The target is bacterial DNA protection during starvation protein 2.

Target sequence: MDIGINEQDRQEIAHGLSRLLADSYTLYLKTHNFHWNVTGPMFNTLHLMFETQYNELALAVDAVAERIRALGHYAPGSYADYAKLTAIPEAAGTPPKAEDMIRQLVDGHETVCRTARSVFAVVERASDEPSADLLTQRLQVHEKTAWMLRSLLEK

Starting minibinder: MSEEERRYLEAVEEAARLARKFASMLREMLESGEASESEIELVEYYLALSISAYEEASRRLAAARRRRRRRARR

In silico complex, binder last:
């Protein structure tokens, strides 16, 4: 492969994007779980919000995986791989109450932001503009989603 | 229709449904005058996010359709 990014940089970027992919899938699973299990007076609003979020994440994981592939690496594609790579804790067991669901999703979106930021150094060094654009797009969505979710906790 | 095409078509349909629901919620909030500004902003954000997902799913569906047509020609 000769696309103007050396093999070492492609491997480092692909690994960083693989951590982003694992975080995104973990956040997808948590958001999907909370969509199924949310109860309480905000049910209608949260049910739709969570559905919108995990549907957006489902498209985002395709974009991230395709970028890893374009760099010449296989995307991780198993739950076991994701569990090793993600910085987001799973929501195992009994579902939390709606307020804690929101808190966990805020924490998850913020974690994805930190993971995305951790990849910029090698992306910039390699002049990997397509990956930089992807990371910027993900940051914008996750930061705004976290902000909107935080507003629900302030009322 | 390929499995990829079916997946993205379903994503288009779901995003459109969600956008319709958030638009209806926004109408109700604005007509009633009872919603706070932060509640309105929240619904506006999720309406915009649904529209963005619709646009992305539509692009991916078009790309999947082009891939299937290329395979069918050869």
């Amino acid at each position: 492969m000769d696309i103007g990014i050396n093999e070492q940089d492609r491997q480092e970027i692909a690994h960083g994007l693989s951590r982003l992919l694992a975080d995104s899938y973990t956040l997808y699973l948590k958001t999907h779980n909370f969509h199924w299990n949310v109860t309480g007076p905000m049910f209608n609003t949260l049910h739709l919000m969570f559905e919108t979020q995990y549907n957006e994440l489902a498209l985002a994981v395709d974009a991230v995986a395709e970028r890893i592939r374009a760099l010449g690496h296989y995307a991780p594609g198993s739950y076991a791989d994701y569990a090793k790579l993600t910085a987001i804790p799973e929501a195992a067991g009994t579902p939390p109450k709606a307020e804690d669901m929101i808190r966990q999703l805020v924490d998850g979106h913020e974690t994805v932001c930190r993971t995305a930021r951790s990849v910029f150094a090698v992306v910039e060094r390699a002049s990997d503009e397509p990956s930089a654009d992807l990371l910027t797009q993900r940051l914008q969505v996750h930061e705004k989603t976290a902000w909107m979710l935080r507003s629900l906790l302030e009322k | 229709m390929s499995e990829e095409e079916r997946r993205y078509l379903e994503a288009v349909e779901e995003a459109a449904r969600l956008a319709r629901k958030f638009a209806s919620m926004l109408r109700e909030m604005l007509e009633s005058g009872e919603a706070s500004e932060s509640e309105i902003e929240l619904v506006e954000y999720y309406l915009a996010l649904s529209i963005s997902a619709y646009e992305e799913a539509s692009r991916r569906l078009a790309a999947a359709r082009r891939r299937r047509r290329r395979r069918a020609r050869r």

All structures here are computed models of binder and target together, and the outcomes drawn from them are predictions, not measurements.

The first candidate makes the substitution K21I in the binder's first helix, where the lysine lies against target L48. It ranks higher and becomes the best design so far. The isoleucine keeps the same partner, and a branched hydrocarbon probably suits a leucine better than a flexible, charged side chain does.

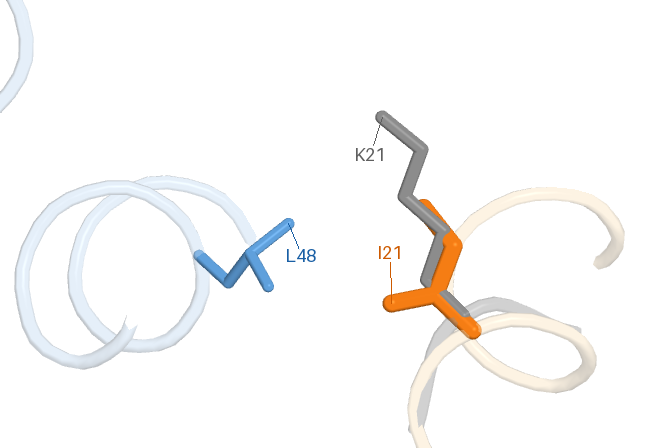
K21I beside target L48, with the old side chain in gray, the new one in orange and the target in blue. These views use one predicted model apiece and draw its polar contacts as dashes; the text follows the consensus of the predictions, so the two can differ.

Next come E41N and Y46W in the second helix. E41 only grazes target M148, while Y46 rests on target M49, T52 and Q53 and hydrogen-bonds to Q53. The pair ranks far lower. The binder shifts: N41 has no lasting contact, W46 meets M49 and M148 instead, and binder L42 leaves M148. The larger ring may be hard to accommodate, but the two effects cannot be separated.

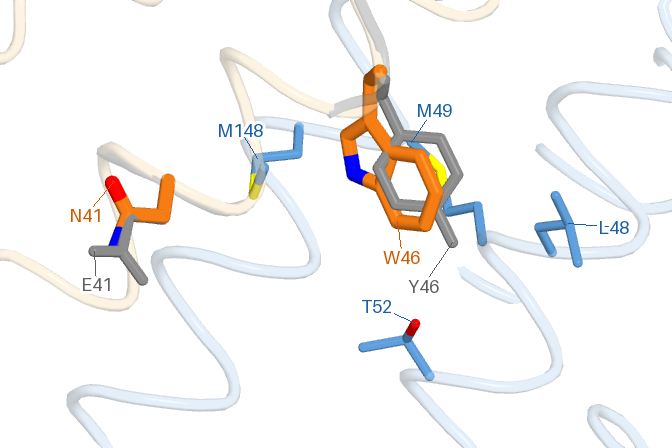
Y46W and E41N with target L48, M49, T52 and M148, the old binder superposed on the new pose.

R17W replaces a first-helix arginine that forms a salt bridge with target E51. The calculation strongly disfavors it. The tryptophan lies on a different patch, target L152, E154 and K155, which apparently does not make up for the lost charge pairing.

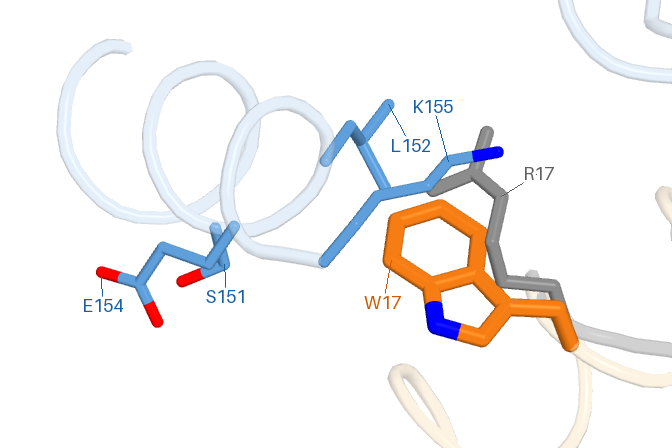
R17W near target S151, L152, E154 and K155, with the old binder overlaid on the new pose.

L42A shortens a second-helix leucine nestled among target M49, M148 and L152. This candidate ranks much worse. Alanine only brushes the methionines, so it likely leaves a hydrophobic patch unfilled.

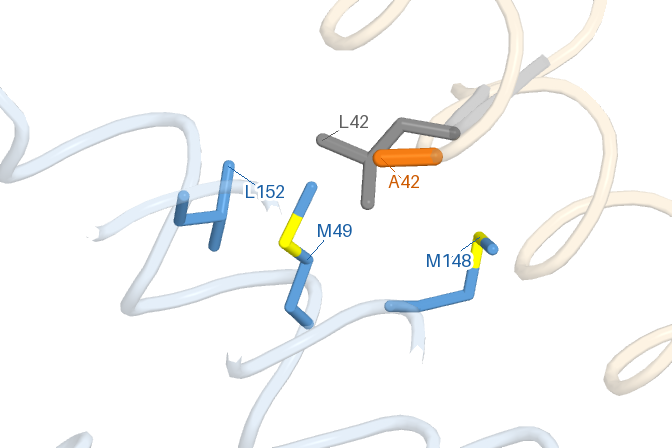
L42A with target M49, M148 and L152.

In the first helix, F22V exchanges a ring that leans on target L48 for a small branched side chain. It is expected to hurt badly. The model cannot place this binder reliably, so there are no new contacts to interpret, though the position may need bulk.

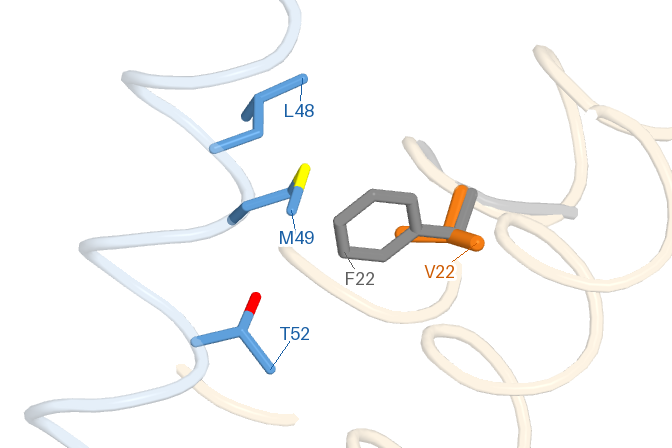
F22V with target L48, M49 and T52, the variant superposed on the earlier design's pose.

L18V and A57T arrive together. L18, in the first helix, contacts target E51 and T52, and A57, in the second, contacts target L59. The ranking hardly moves, and neither is kept. V18 now meets target L152, T57 skims target N44, and binder A11 and E39 reach target P41 and K144. These new contacts may roughly offset the old ones.

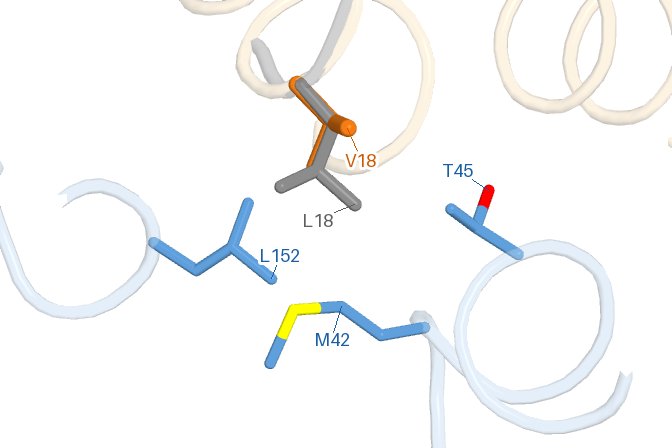
L18V near target M42, T45 and L152, with the old binder overlaid on the new pose.

A11I enlarges a first-helix alanine that has no persistent contact with the target. The calculation favors it, and it joins K21I in the best design so far. I11 reaches target L59, while binder L18 gains target L48 and binder R7 hydrogen-bonds to the backbone of target A58. The longer side chain plausibly closes a gap and settles the helix.

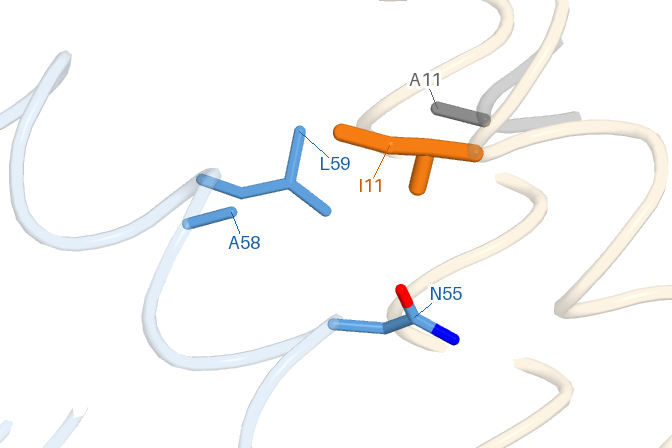
A11I with target N55, A58 and L59.

Y45E changes a second-helix tyrosine that lies across target K144, T145 and M148, with hydrogen bonds to T145 and the backbone of V141. The candidate ranks lower. The binder docks differently, with the glutamate against target L48. A carboxylate can accept hydrogen bonds, but presumably cannot replace the ring's broad surface.

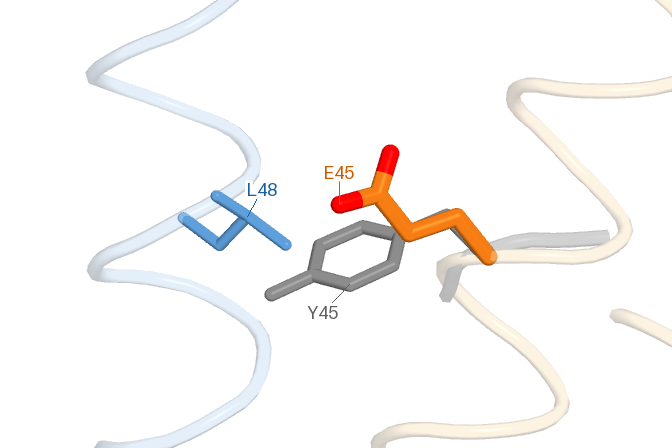
Y45E beside target L48, with the old binder superposed on the new pose.

Farther along that helix, E56Y replaces a glutamate resting on target L59. It ranks far worse. The tyrosine still touches L59, and binder Y45 loses its hydrogen bond to the target's V141 backbone, but these changes do not readily explain so large a drop.

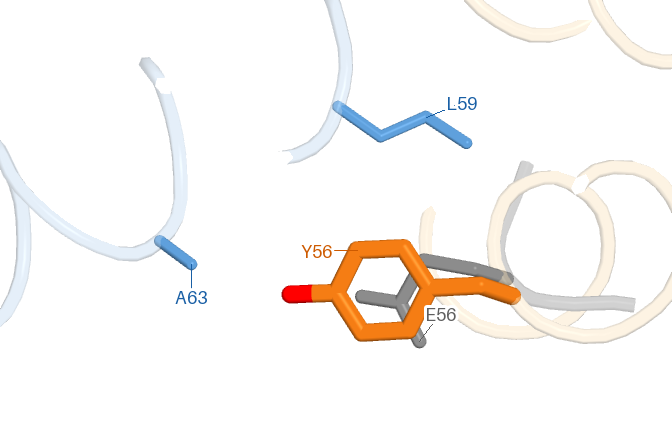
E56Y with target L59 and A63.

R60E reverses the charge of a second-helix residue that is salt-bridged to target E66. The result ranks about level with the best design so far and is set aside. The pose changes and the glutamate finds no stable partner, suggesting that the bridge is dispensable or that the new arrangement compensates.

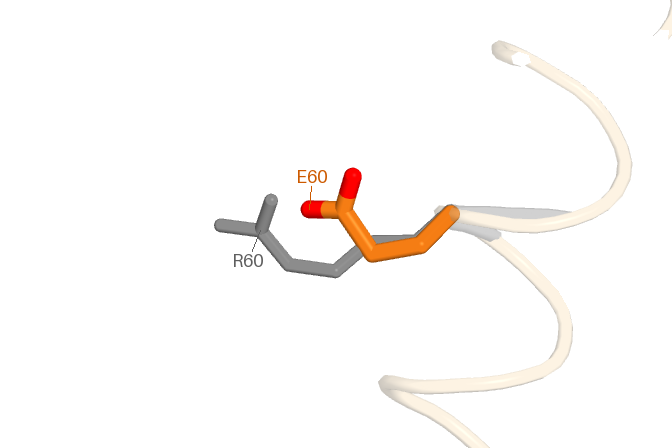
R60E, with the old binder overlaid on the new pose and no target residue near enough to draw.

A53K lengthens a second-helix alanine that just reaches target L59. The calculation disfavors it. The binder sits differently and the lysine makes no sustained contact, perhaps because a long, charged side chain does not fit where the alanine sat.

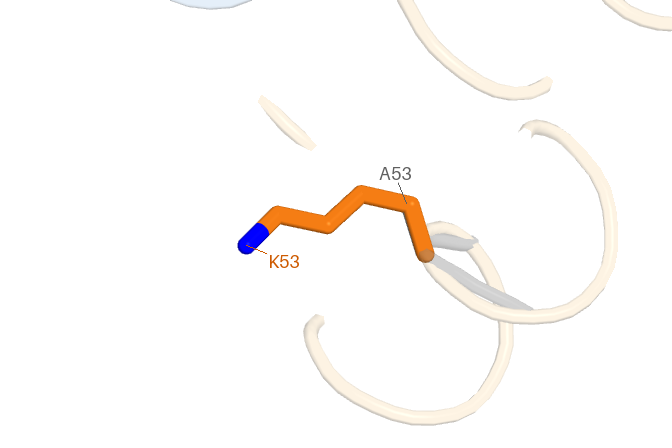
A53K, with the old binder superposed on the new pose and no target residue within drawing range.

Y45V returns to the tyrosine that covers target K144, T145 and M148 and hydrogen-bonds to V141 and T145. This one ranks far lower. The pose again changes, and valine merely grazes target L48. Since neither an acidic nor a small nonpolar replacement holds the site, the tyrosine's combination of ring and hydroxyl probably matters.

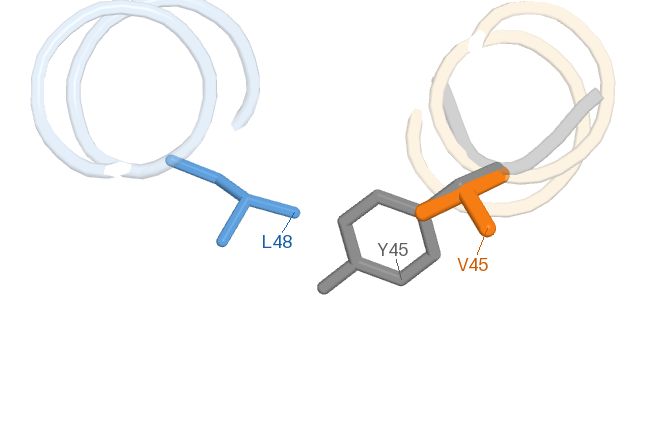
Y45V beside target L48, with the old binder overlaid on the new pose.

E14F removes a first-helix glutamate that sits close to the like charge of target E51. It is expected to hurt considerably. The binder adopts another pose, with the phenylalanine on target P41 and M42. Any relief of repulsion seems to be outweighed by the altered docking.

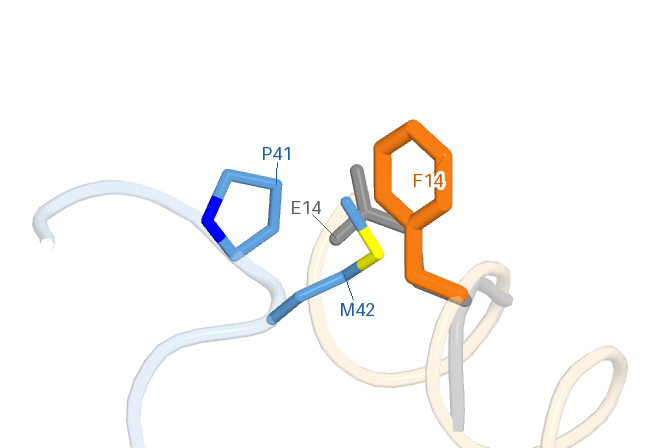
E14F near target P41 and M42, with the old binder superposed on the new pose.

Y46F takes the hydroxyl off a tyrosine that now contacts target M49, T52, Q53 and M148 and hydrogen-bonds to Q53. It ranks much the same and is not adopted. Phenylalanine retains M49, T52 and Q53 without the hydrogen bond, so that bond appears to contribute little.

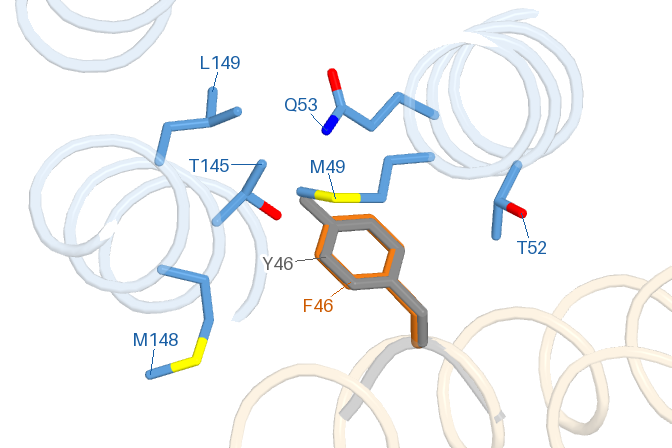
Y46F among target M49, T52, Q53, T145, M148 and L149.

F22W swaps the phenylalanine on target L48 for tryptophan. The candidate ranks better and becomes the best design so far. The indole spans target L48 and M49 and hydrogen-bonds to T52. Taken with the valine result, this suggests that the site rewards a large aromatic surface, possibly helped by the ring NH.

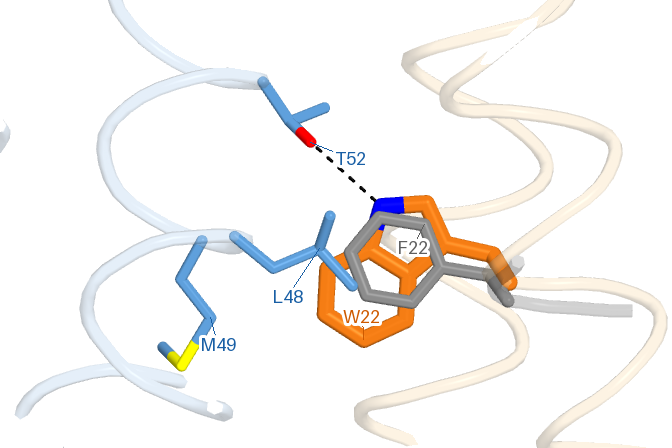
F22W with target L48, M49 and T52.

The next candidate combines A15L and Y46V. A15, in the first helix, lightly touches target N55, while Y46 contacts target M49, T52, Q53 and M148 and hydrogen-bonds to Q53. Together they rank higher, and both are carried forward. L15 sits firmly against N55, and V46 keeps M49 and T52. Binder Y45 and L49 take up target Q53, and binder S50 hydrogen-bonds to target T52, although binder L42 loses M49 and Y45 loses V141. Filling space at one position while freeing it at another may let the helices reseat, but neither substitution can be credited alone.

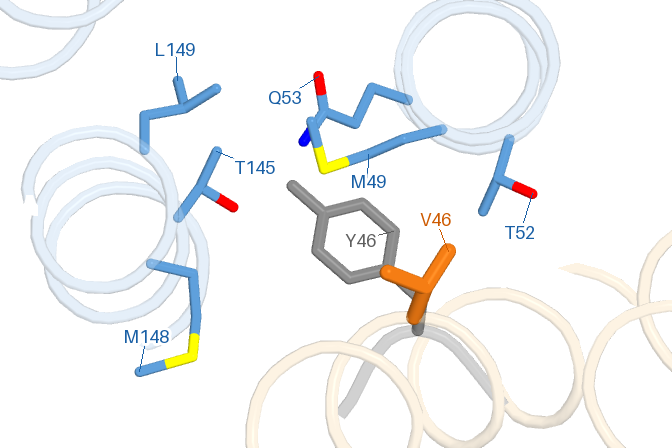
Y46V among target M49, T52, Q53, T145, M148 and L149.

R7S shortens a first-helix arginine that forms a salt bridge with target D62 and hydrogen-bonds to the target's A58 backbone. The ranking is essentially unchanged, and the arginine stays. Serine makes no lasting contact, and binder S50 loses its bond to target T52. These polar links seem to add little, perhaps because water competes for them.

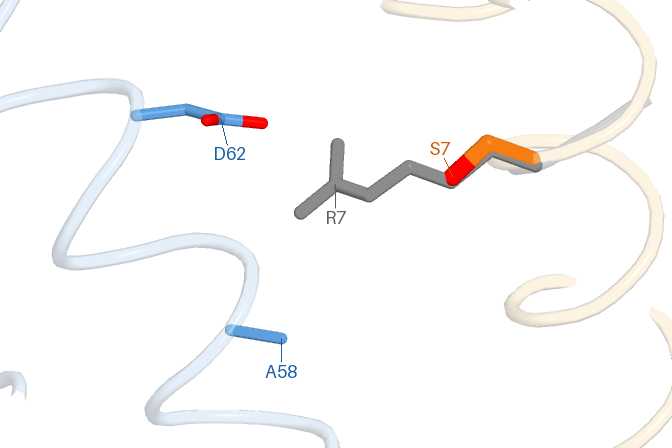
R7S with target A58 and D62.

L18K puts a charge in place of the leucine lying on target L48, E51 and T52. It is strongly disfavored. The lysine forms a salt bridge with E51, but the leucine's packing is gone, binder R7 loses target A58 and D62, and binder Y8 leaves target L59. Given that valine was tolerated alongside A57T, nonpolar character probably matters more here than exact size.

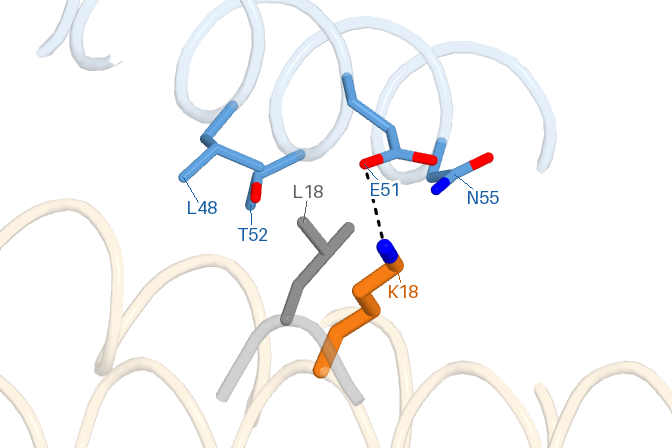
L18K with target L48, E51, T52 and N55.

The best design overall carries A11I, A15L, K21I, F22W and Y46V. It ranks far higher than the start, and its interface is predicted with confidence.

Final sequence: MSEEERRYLEIVEELARLARIWASMLREMLESGEASESEIELVEYVLALSISAYEEASRRLAAARRRRRRRARR

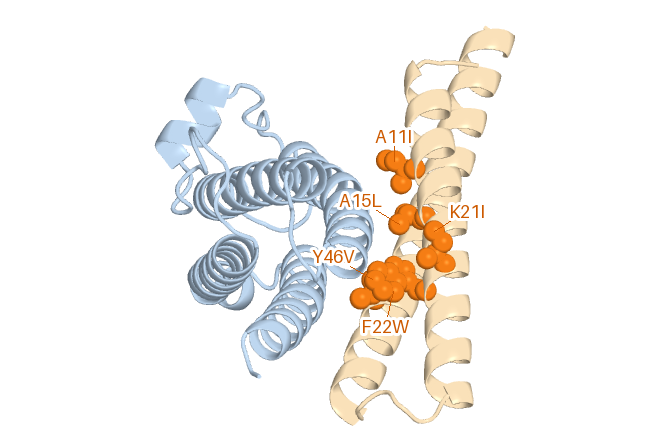
The final complex, with the target in pale blue, the binder in pale orange and side chains that differ from the start as orange spheres.

Against this target, the predictions favor a largely nonpolar face running along target L48, M49, T52, N55 and L59. On the binder's first helix, that means aliphatic side chains at 11, 18 and 21 and a large aromatic at 22, with tryptophan the best of those tried. On the second helix, they favor leucine at 42 against target M148 and L152, and tyrosine at 45 across target K144, T145 and M148. Position 46 does not appear to need a ring or hydroxyl, and valine there is favored together with leucine at 15. The salt bridges from binder R7 and R60 look optional.

The calculation argues against shrinking binder positions 22, 42 or 45, introducing lysine at 18 or 53 or glutamate at 45, and combining tryptophan at 46 with asparagine at 41. Nor does it reward hydrophobic bulk everywhere: the aromatics tried in place of binder E14, R17 and E56 all rank far lower, so it favors keeping those residues charged and adding nonpolar surface where it extends the existing interface.